Target, a YbhB/YbcL family Raf kinase inhibitor-like protein from Pseudomonadota: MPFTRPNARPEPLRAPLRAPLPAALLAAALTLGAVPATAQAESQPQAKPFALTLPGHADGRFQAKNSLPAAYGFGCDGANLSPEIRRDNAPEGTRSFVLTIHDADAPTGIGWTHWVVANIPADARVIPEGASGKAGRLPAGVLESRTDFGAPGFGGPCPPQGTEHRYTVTLTALGLPALPAMVTADSMPALVGFLRKANALGEAKAVLLYGR

Starting binder, a nanobody numbered sequentially along its chain: QVQLVESGGGLVQAGGSLRLSCAVSGRNFSLYSMGWFRQAPGKEREFVAGISHNGTVTYVADSAKGRFTISRDNAKNSVYLQMDSLKPEDTALYYCAAIFFFRPITDERPSSYLYWGQGTQVTVSS

Structure prediction before any mutation:
């Protein structure tokens, strides 16, 4: 009556492919002798880091004016004002930027993306406060794509009452003048995230807190 | 799937009142904010009023402000539009529509709404 399961054959363990290195130690008494190393050519002064600043948020916090409006029904009563974004010292070869704001503390298992801004021109140094959704306030050629609120544009913080969340602002410098044309206002945050990472020259990040 | 059925339309004299109802079938009614839209002959569909998924916030378009009131009863899976002080220009086919809860009720674009009823006719005579 015994039977054998046809798929119960375990795969053999693979042996490590690396041989151990034998160590041969030669003890030698060395006198102090200065062998000049090649003088390292004095390297170019270290480039200043690619930097992202939020002038209205120097304390590291969103303010109530940034939070979701009452019309969302989550209990916040803000003006939904997108933050001012400034950048400095973009990597050489930068041809555009992507900006995101993401809350990893949102209780969804995948966070919550609050803002996605692609195709920011290389010569743009400032996105002014409240620019989201206003073509005359955003740099020319910018594409706002879909957030986890289901539409393009900045959606402000509104964490559950009694909690405080961390909102990561990420500015990614790209070697492309624009994301591929398949990226539209309806593109999901993950697609933009994938494409920015595949084309990144560098990133700058800031974290803002908000609680209520 | 969510299905929506409007009722309560009809013919009414100017200055009169009507109450529209929208019966919402399907699961998870409380995950939807709800809107009323209207379409007059030869015109685009326009937003009239919206109510948040939990009923705590309402929004009424300027053309209906002070005259129309939106409400919902999540226990009965129903949405209502109380229309008072009706005018001939309120004559239209009225639609109930559903949008996901994470959208603001001030989103007046018909393309943002996922589910639609077939409409109920309101005719206001002068």
């Amino acid at each position: 009556m015994p039977f054998t399961r046809p798929n119960a054959r375990p795969e053999p363990l693979r042996a490590p492919l690396r041989a151990p290195l034998p160590a041969a130690l030669l003890a030698a008494a060395l006198t102090l002798g200065a062998v000049p190393a090649t003088a390292q050519a004095e390297s170019q002064p270290q480039a200043k880091p690619f930097a992202l600043t939020l002038p209205g948020h120097a304390d590291g916090r969103f303010q109530a004016k940034n939070s979701l409006p009452a019309a969302y029904g989550f209990g916040c009563d803000g003006a939904n004002l997108s933050p001012e974004i400034r950048r400095d010292n973009a990597p050489e070869g930068t041809r555009s930027f992507v900006l995101t704001i993401h809350d990893a503390d949102a209780p969804t298992g995948i966070g919550w993306t609050h803002w996605v801004v692609a195709n920011i021109p290389a010569d743009a140094r400032v996105i002014p406060e409240g620019a989201s959704g206003k073509a005359g306030r955003l740099p020319a050629g910018v594409l706002e794509s879909r957030t986890d609120f289901g539409a393009p544009g900045f959606g402000g913080p509104c964490p559950p009452q009694g909690t405080e969340h961390r909102y990561t602002v990420t500015l990614t410098a790209l070697g492309l003048p624009a994301l591929p044309a398949m990226v539209t206002a309806d593109s999901m945050p993950a697609l933009v995230g994938f494409l920015r990472k595949a084309n990144a020259l560098g990133e700058a990040k800031a974290v803002l807190l908000y609680g209520r | 799937q969510v299905q929506l059925v409007e009722s309560g339309g009809g013919l009414v004299q100017a200055g009169g009142s009507l109450r529209l109802s929208c019966a919402v079938s399907g699961r998870n009614f409380s995950l939807y904010s709800m809107g009323w839209f209207r379409q007059a002959p030869g015109k685009e569909r326009e937003f009239v009023a919206g109510i948040s998924h939990n009923g705590t916030v309402t929004y009424v378009a300027d053309s209906a402000k002070g005259r129309f009131t939106i409400s919902r009863d999540n226990a009965k899976n129903s949405v209502y539009l109380q229309m008072d002080s009706l005018k001939p220009e309120d004559t239209a086919l009225y639609y109930c529509a559903a949008i996901f809860f994470f959208r603001p009720i001030t989103d007046e674009r018909p393309s943002s709404y996922l589910y639609w009823g077939q409409g109920t006719q309101v005719t206001v005579s002068s």

The site on the target comprises helical A70, A71 and Y72, strand residue W112, and loop residues G73, F74 and D148 to A151. The nanobody meets it with CDR2 and CDR3. All structures and binding outcomes here come from computation, with nothing measured experimentally. Each variant is built on the reference, the best design so far.

## Positions 53, 101 and 109

What does H53N+F101L+R109S do? It scores far below the starting design. Originally, F101 in CDR3 rests against target F74, while H53 and R109 only graze the target. All three replacements are smaller, but the variant cannot be placed reliably, so the cause is unresolved.

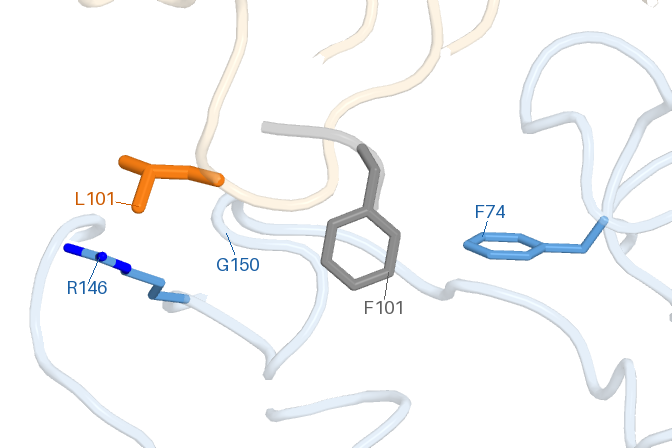
F101L, laid onto the earlier pose near target F74, R146 and G150, with the old side chain gray, the new one orange and target residues blue. Each close-up shows one of several predicted models, with close polar atoms joined by dashes; the discussion ignores those that don't recur across predictions.

## Position 53

How does H53F fare alone? It is a better predicted binder and becomes the reference. In CDR2, histidine only brushes target Y72, G73 and F74, whereas phenylalanine settles against F74. A larger, nonpolar ring probably makes a better partner for that aromatic side chain.

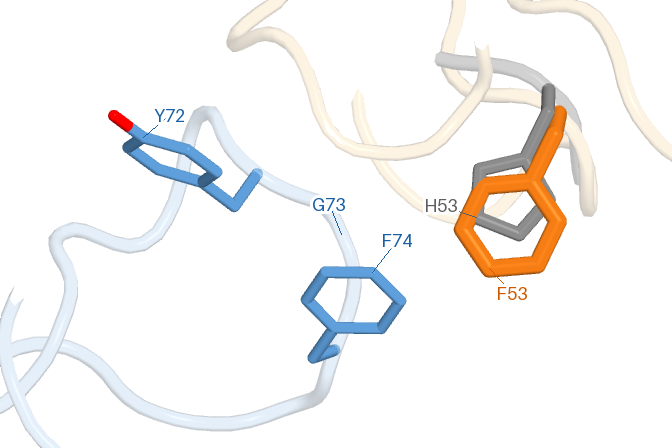
H53F beside target Y72, G73 and F74.

## Positions 52, 104 and 105

What happens with S52Y+P104F+I105P? The variant comes out far behind in the prediction, without a dependable binding geometry. In the reference, S52 skims target G73, P104 lies against target A71 and Y72, and I105 shares a backbone hydrogen bond with A71. The new aromatic rings may crowd the site, and proline at 105 removes a backbone NH.

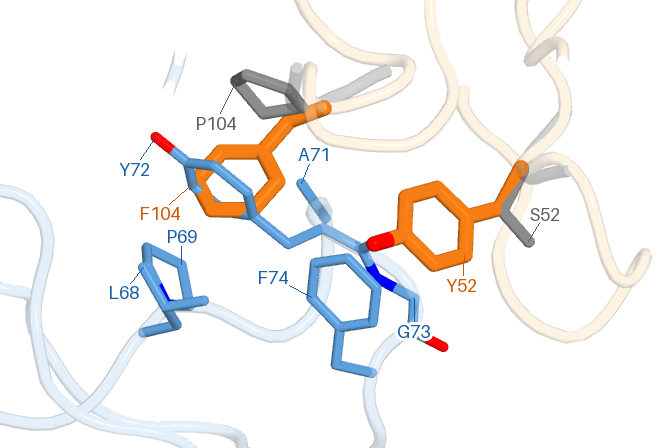
P104F and S52Y, laid onto the earlier pose near target A71, Y72, G73 and F74.

## Positions 33, 53 and 101

How does S33A+F53H+F101P compare? It is a much poorer predicted binder. Position 33 in CDR1 makes no lasting contact either way. H53 lies against target G73 instead of F74, and P101 loses touch with the target. Binder F102 trades target F149 for F74, and binder N54 loses its hydrogen bond to target G73. Removing both of F74's aromatic partners plausibly unsettles the interface.

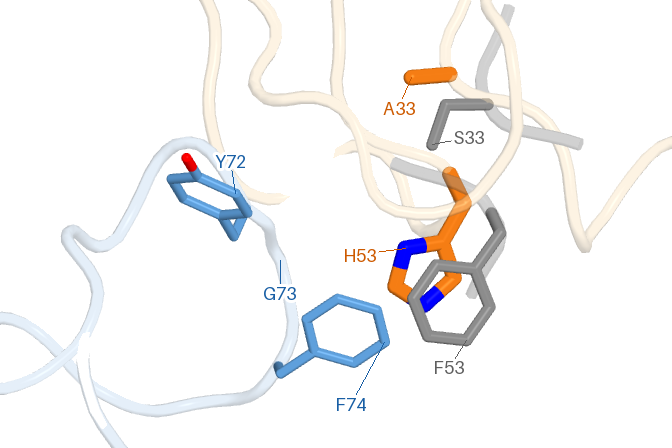
F53H and S33A, with target Y72, G73 and F74.

## Position 105

What is the effect of I105R? It is computed to be strongly unfavorable. Isoleucine nestles against target A71 while its backbone hydrogen-bonds to that residue; with arginine, no convincing complex emerges. A long, charged side chain seems ill suited to this small nonpolar contact.

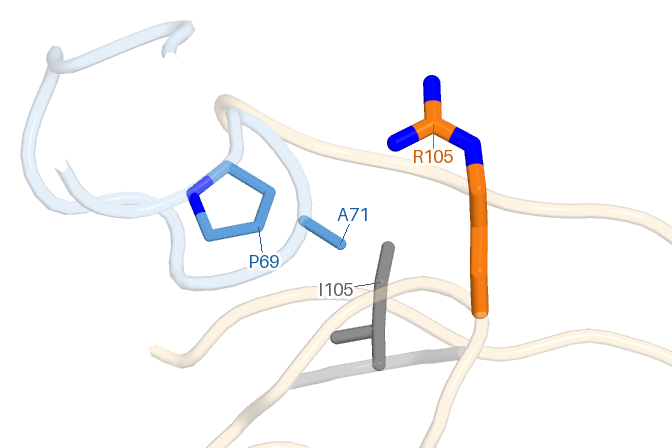
I105R, laid onto the earlier pose near target P69 and A71.

## Positions 53, 102 and 104

Where does F53Y+F102G+P104V land? It scores well below the reference, and its placement is uncertain. Glycine removes the CDR3 ring that lay against target W112 and F149, a likely cost. However, tyrosine also adds a hydroxyl near target F74, and valine relaxes proline's backbone constraint beside target A71 and Y72.

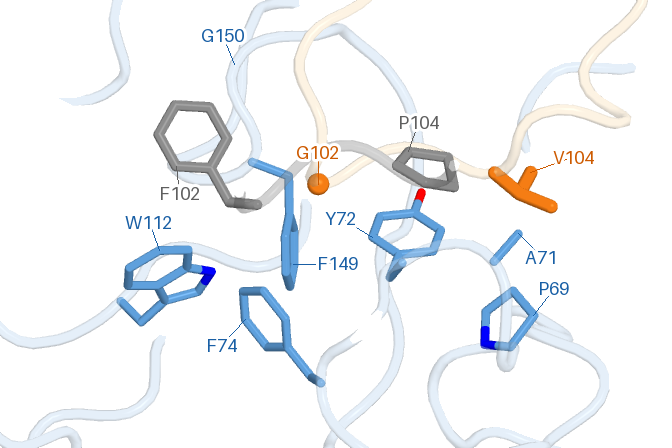
F102G and P104V, with target A71, Y72, W112 and F149.

## Positions 57, 101 and 105

What comes of V57I+F101I+I105W? The prediction puts it far behind and offers no trustworthy arrangement. V57 in CDR2 had only light contact with target A70, A71 and G73. Isoleucine at 101 gives up the ring facing target F74, and tryptophan may be too bulky beside A71.

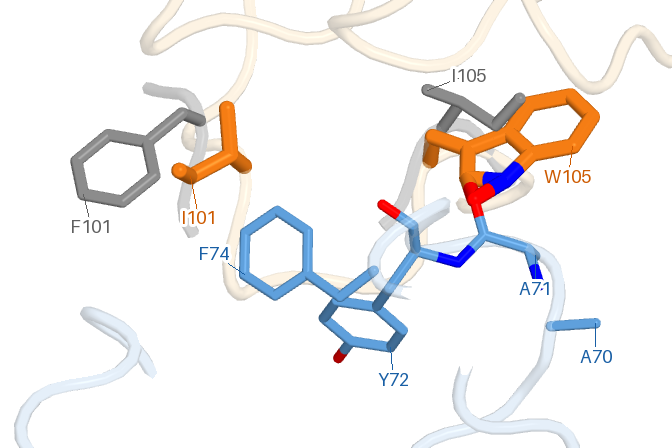
I105W and F101I near target A70, A71, Y72 and F74.

## Positions 53, 101 and 103

How does F53L+F101I+R103S turn out? This is a far poorer predicted binder, with no well-defined docking. Both rings against target F74 become aliphatic, and serine replaces the CDR3 arginine that hydrogen-bonds to the backbone of target F149. Either change could weaken the fit.

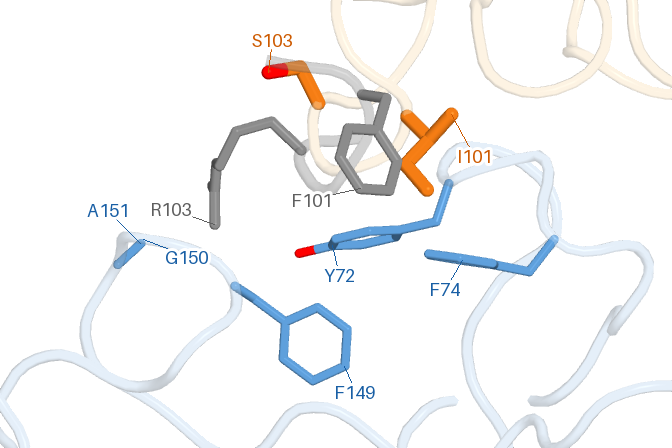
R103S and F101I near target F74, F149, G150 and A151.

## Positions 53, 101 and 103 again

And F53W+F101L+R103F? The combination is computed to be highly unfavorable, and its position on the target is unclear. The partners of target F74 change shape, one growing and one shrinking. Phenylalanine's side chain also cannot donate a hydrogen bond, as arginine's can, to the backbone of target F149.

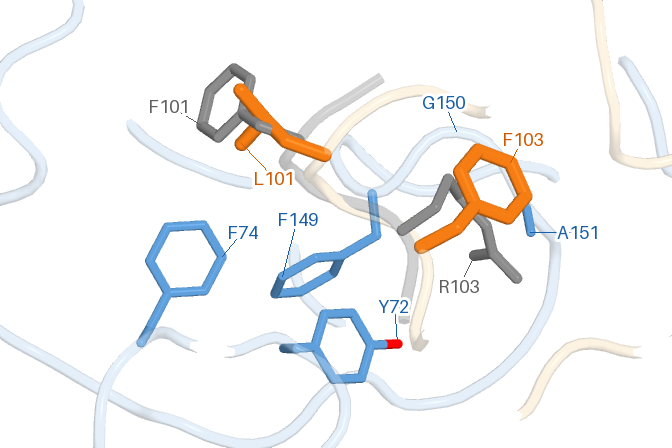
R103F and F101L near target F74, F149, G150 and A151.

## Positions 57, 101 and 105 again

What does V57R+F101W+I105W bring? It scores far below the reference and finds no reliable seat. Every replacement is larger, and arginine brings charge near target A70 and A71. Crowding there or at target F74 is plausible, though no single mutation can be blamed.

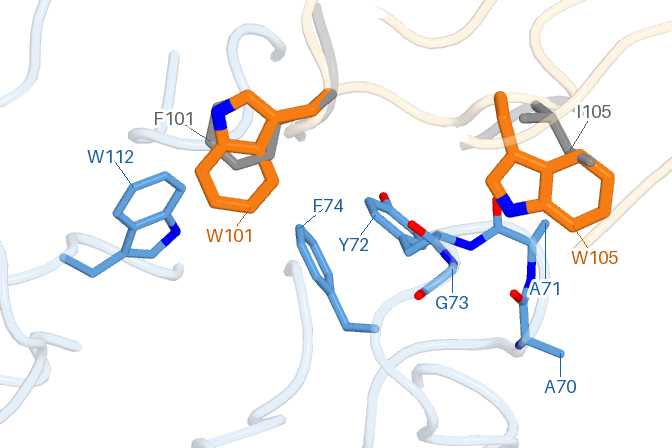
F101W and I105W, laid onto the earlier pose near target A71, Y72, F74 and W112.

## Positions 54, 102 and 111

How does N54G+F102L+S111E perform? It comes out a long way behind in the prediction. L102 still meets target W112 and F149 and adds F74, while binder F53 gains target G73. Position 111 stays out of steady contact. G54, however, loses the hydrogen bond to the G73 backbone, which the extra packing may not make up for.

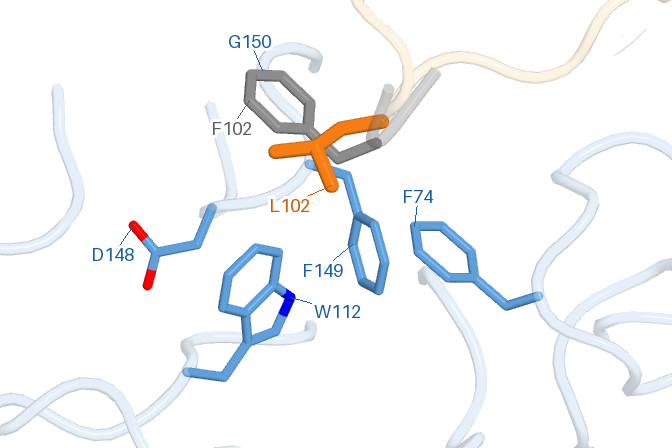
F102L with target F74, W112, F149 and G150.

## Positions 54, 101 and 102

What about N54S+F101L+F102M? It is a poorer predicted binder. L101 keeps target F74, M102 keeps target W112 and F149, and binder F53 gains target G73. The shorter S54 only brushes G73, without the hydrogen bond. That loss may matter, as may replacing flat rings with flexible nonpolar chains.

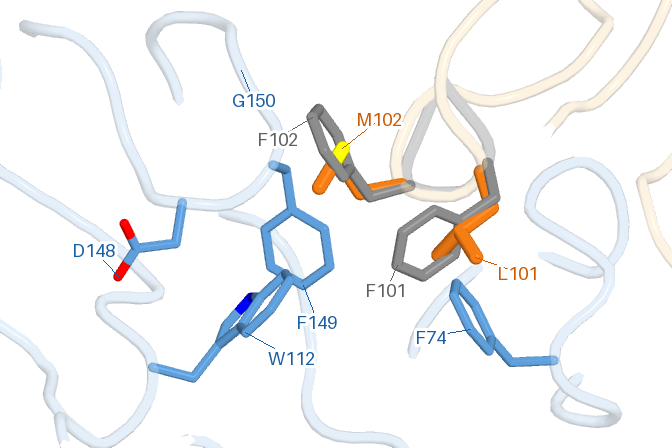
F102M and F101L with target F74, W112 and F149.

## Position 52

What does S52A do alone? It scores about level with the reference and is not kept. Serine and alanine both just graze target G73, suggesting that the hydroxyl contributes little.

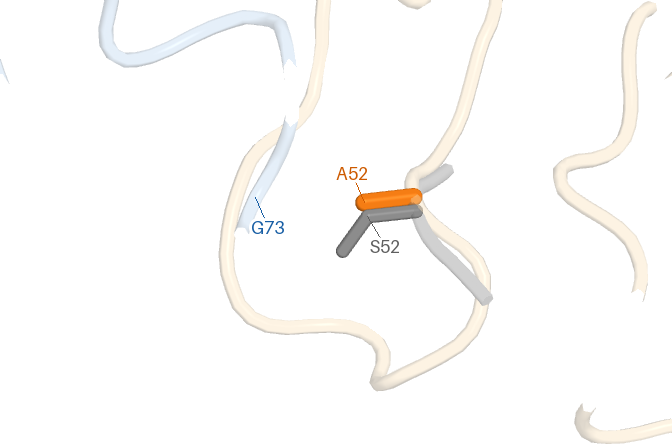
S52A beside target G73.

## Position 30

How does S30G compare? The prediction is essentially unchanged, and the reference stays. This CDR1 position makes no consistent target contact as either serine or glycine.

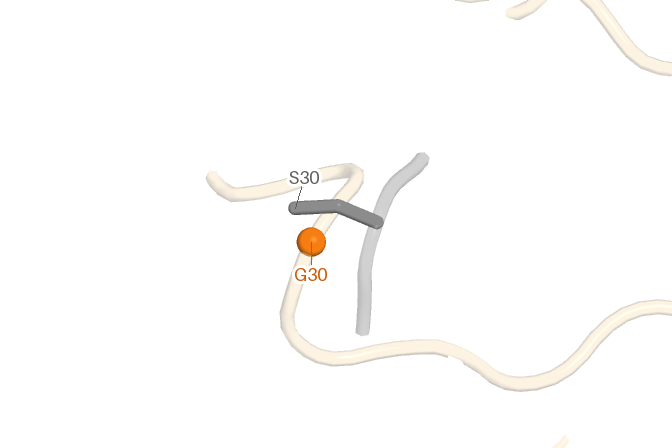
S30G, with no target residue close enough to draw.

## Positions 52, 105 and 109

What results from S52A+I105V+R109K? The variant scores above the reference and replaces it. V105 keeps both the packing and the backbone hydrogen bond with target A71. A52 still skims target G73, position 109 has no steady contact before or after, and binder T106 loses its contact with A71. These contacts do not explain the gain. Since S52A is neutral alone, the benefit presumably involves I105V, R109K or the combination.

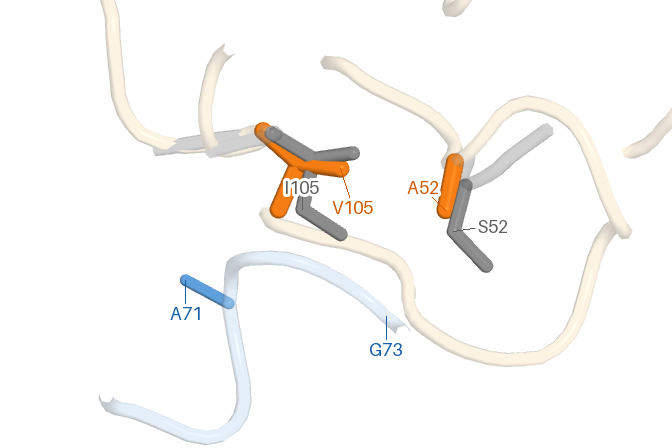
I105V and S52A beside target A71 and G73.

## The best design

The best design overall carries S52A+H53F+I105V+R109K: QVQLVESGGGLVQAGGSLRLSCAVSGRNFSLYSMGWFRQAPGKEREFVAGIAFNGTVTYVADSAKGRFTISRDNAKNSVYLQMDSLKPEDTALYYCAAIFFFRPVTDEKPSSYLYWGQGTQVTVSS

It is a far better predicted binder than the start, although confidence in its modelled interface is only moderate.

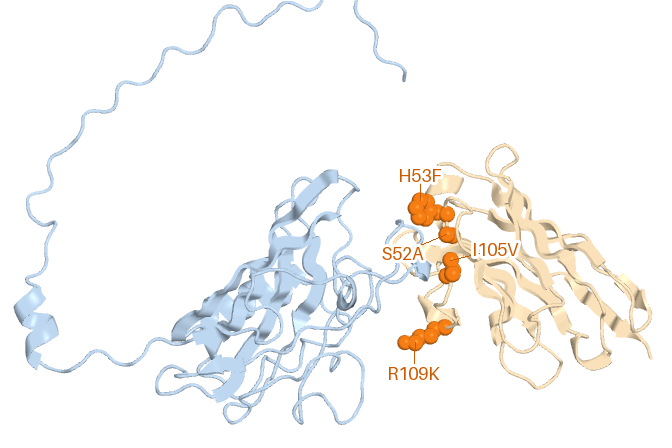
The final complex, with the target pale blue, the binder pale orange and side chains that differ from the start as orange spheres.

## What this target wants

The predictions favor nonpolar packing anchored by hydrogen bonds to the target's backbone. Binder F53 and F101 meet target F74, and binder F102 covers target W112, F149 and G150. Along the helix, binder V57 meets A70, P104 meets A71 and Y72, and V105 both packs against A71 and bonds to its backbone. Binder N54 and R103 hydrogen-bond to the backbones of target G73 and F149, respectively.

The clearest preferences, from single mutations, are phenylalanine over histidine at 53 and isoleucine over arginine at 105, where compact valine also fits. Position 52 accepts serine or alanine, and position 30 tolerates glycine. The predictions disfavor variants that put bulk or proline at 105, replace the rings at 101 or 102, or give up N54, R103 or P104, though that evidence comes from combined mutations and is less certain for any one position.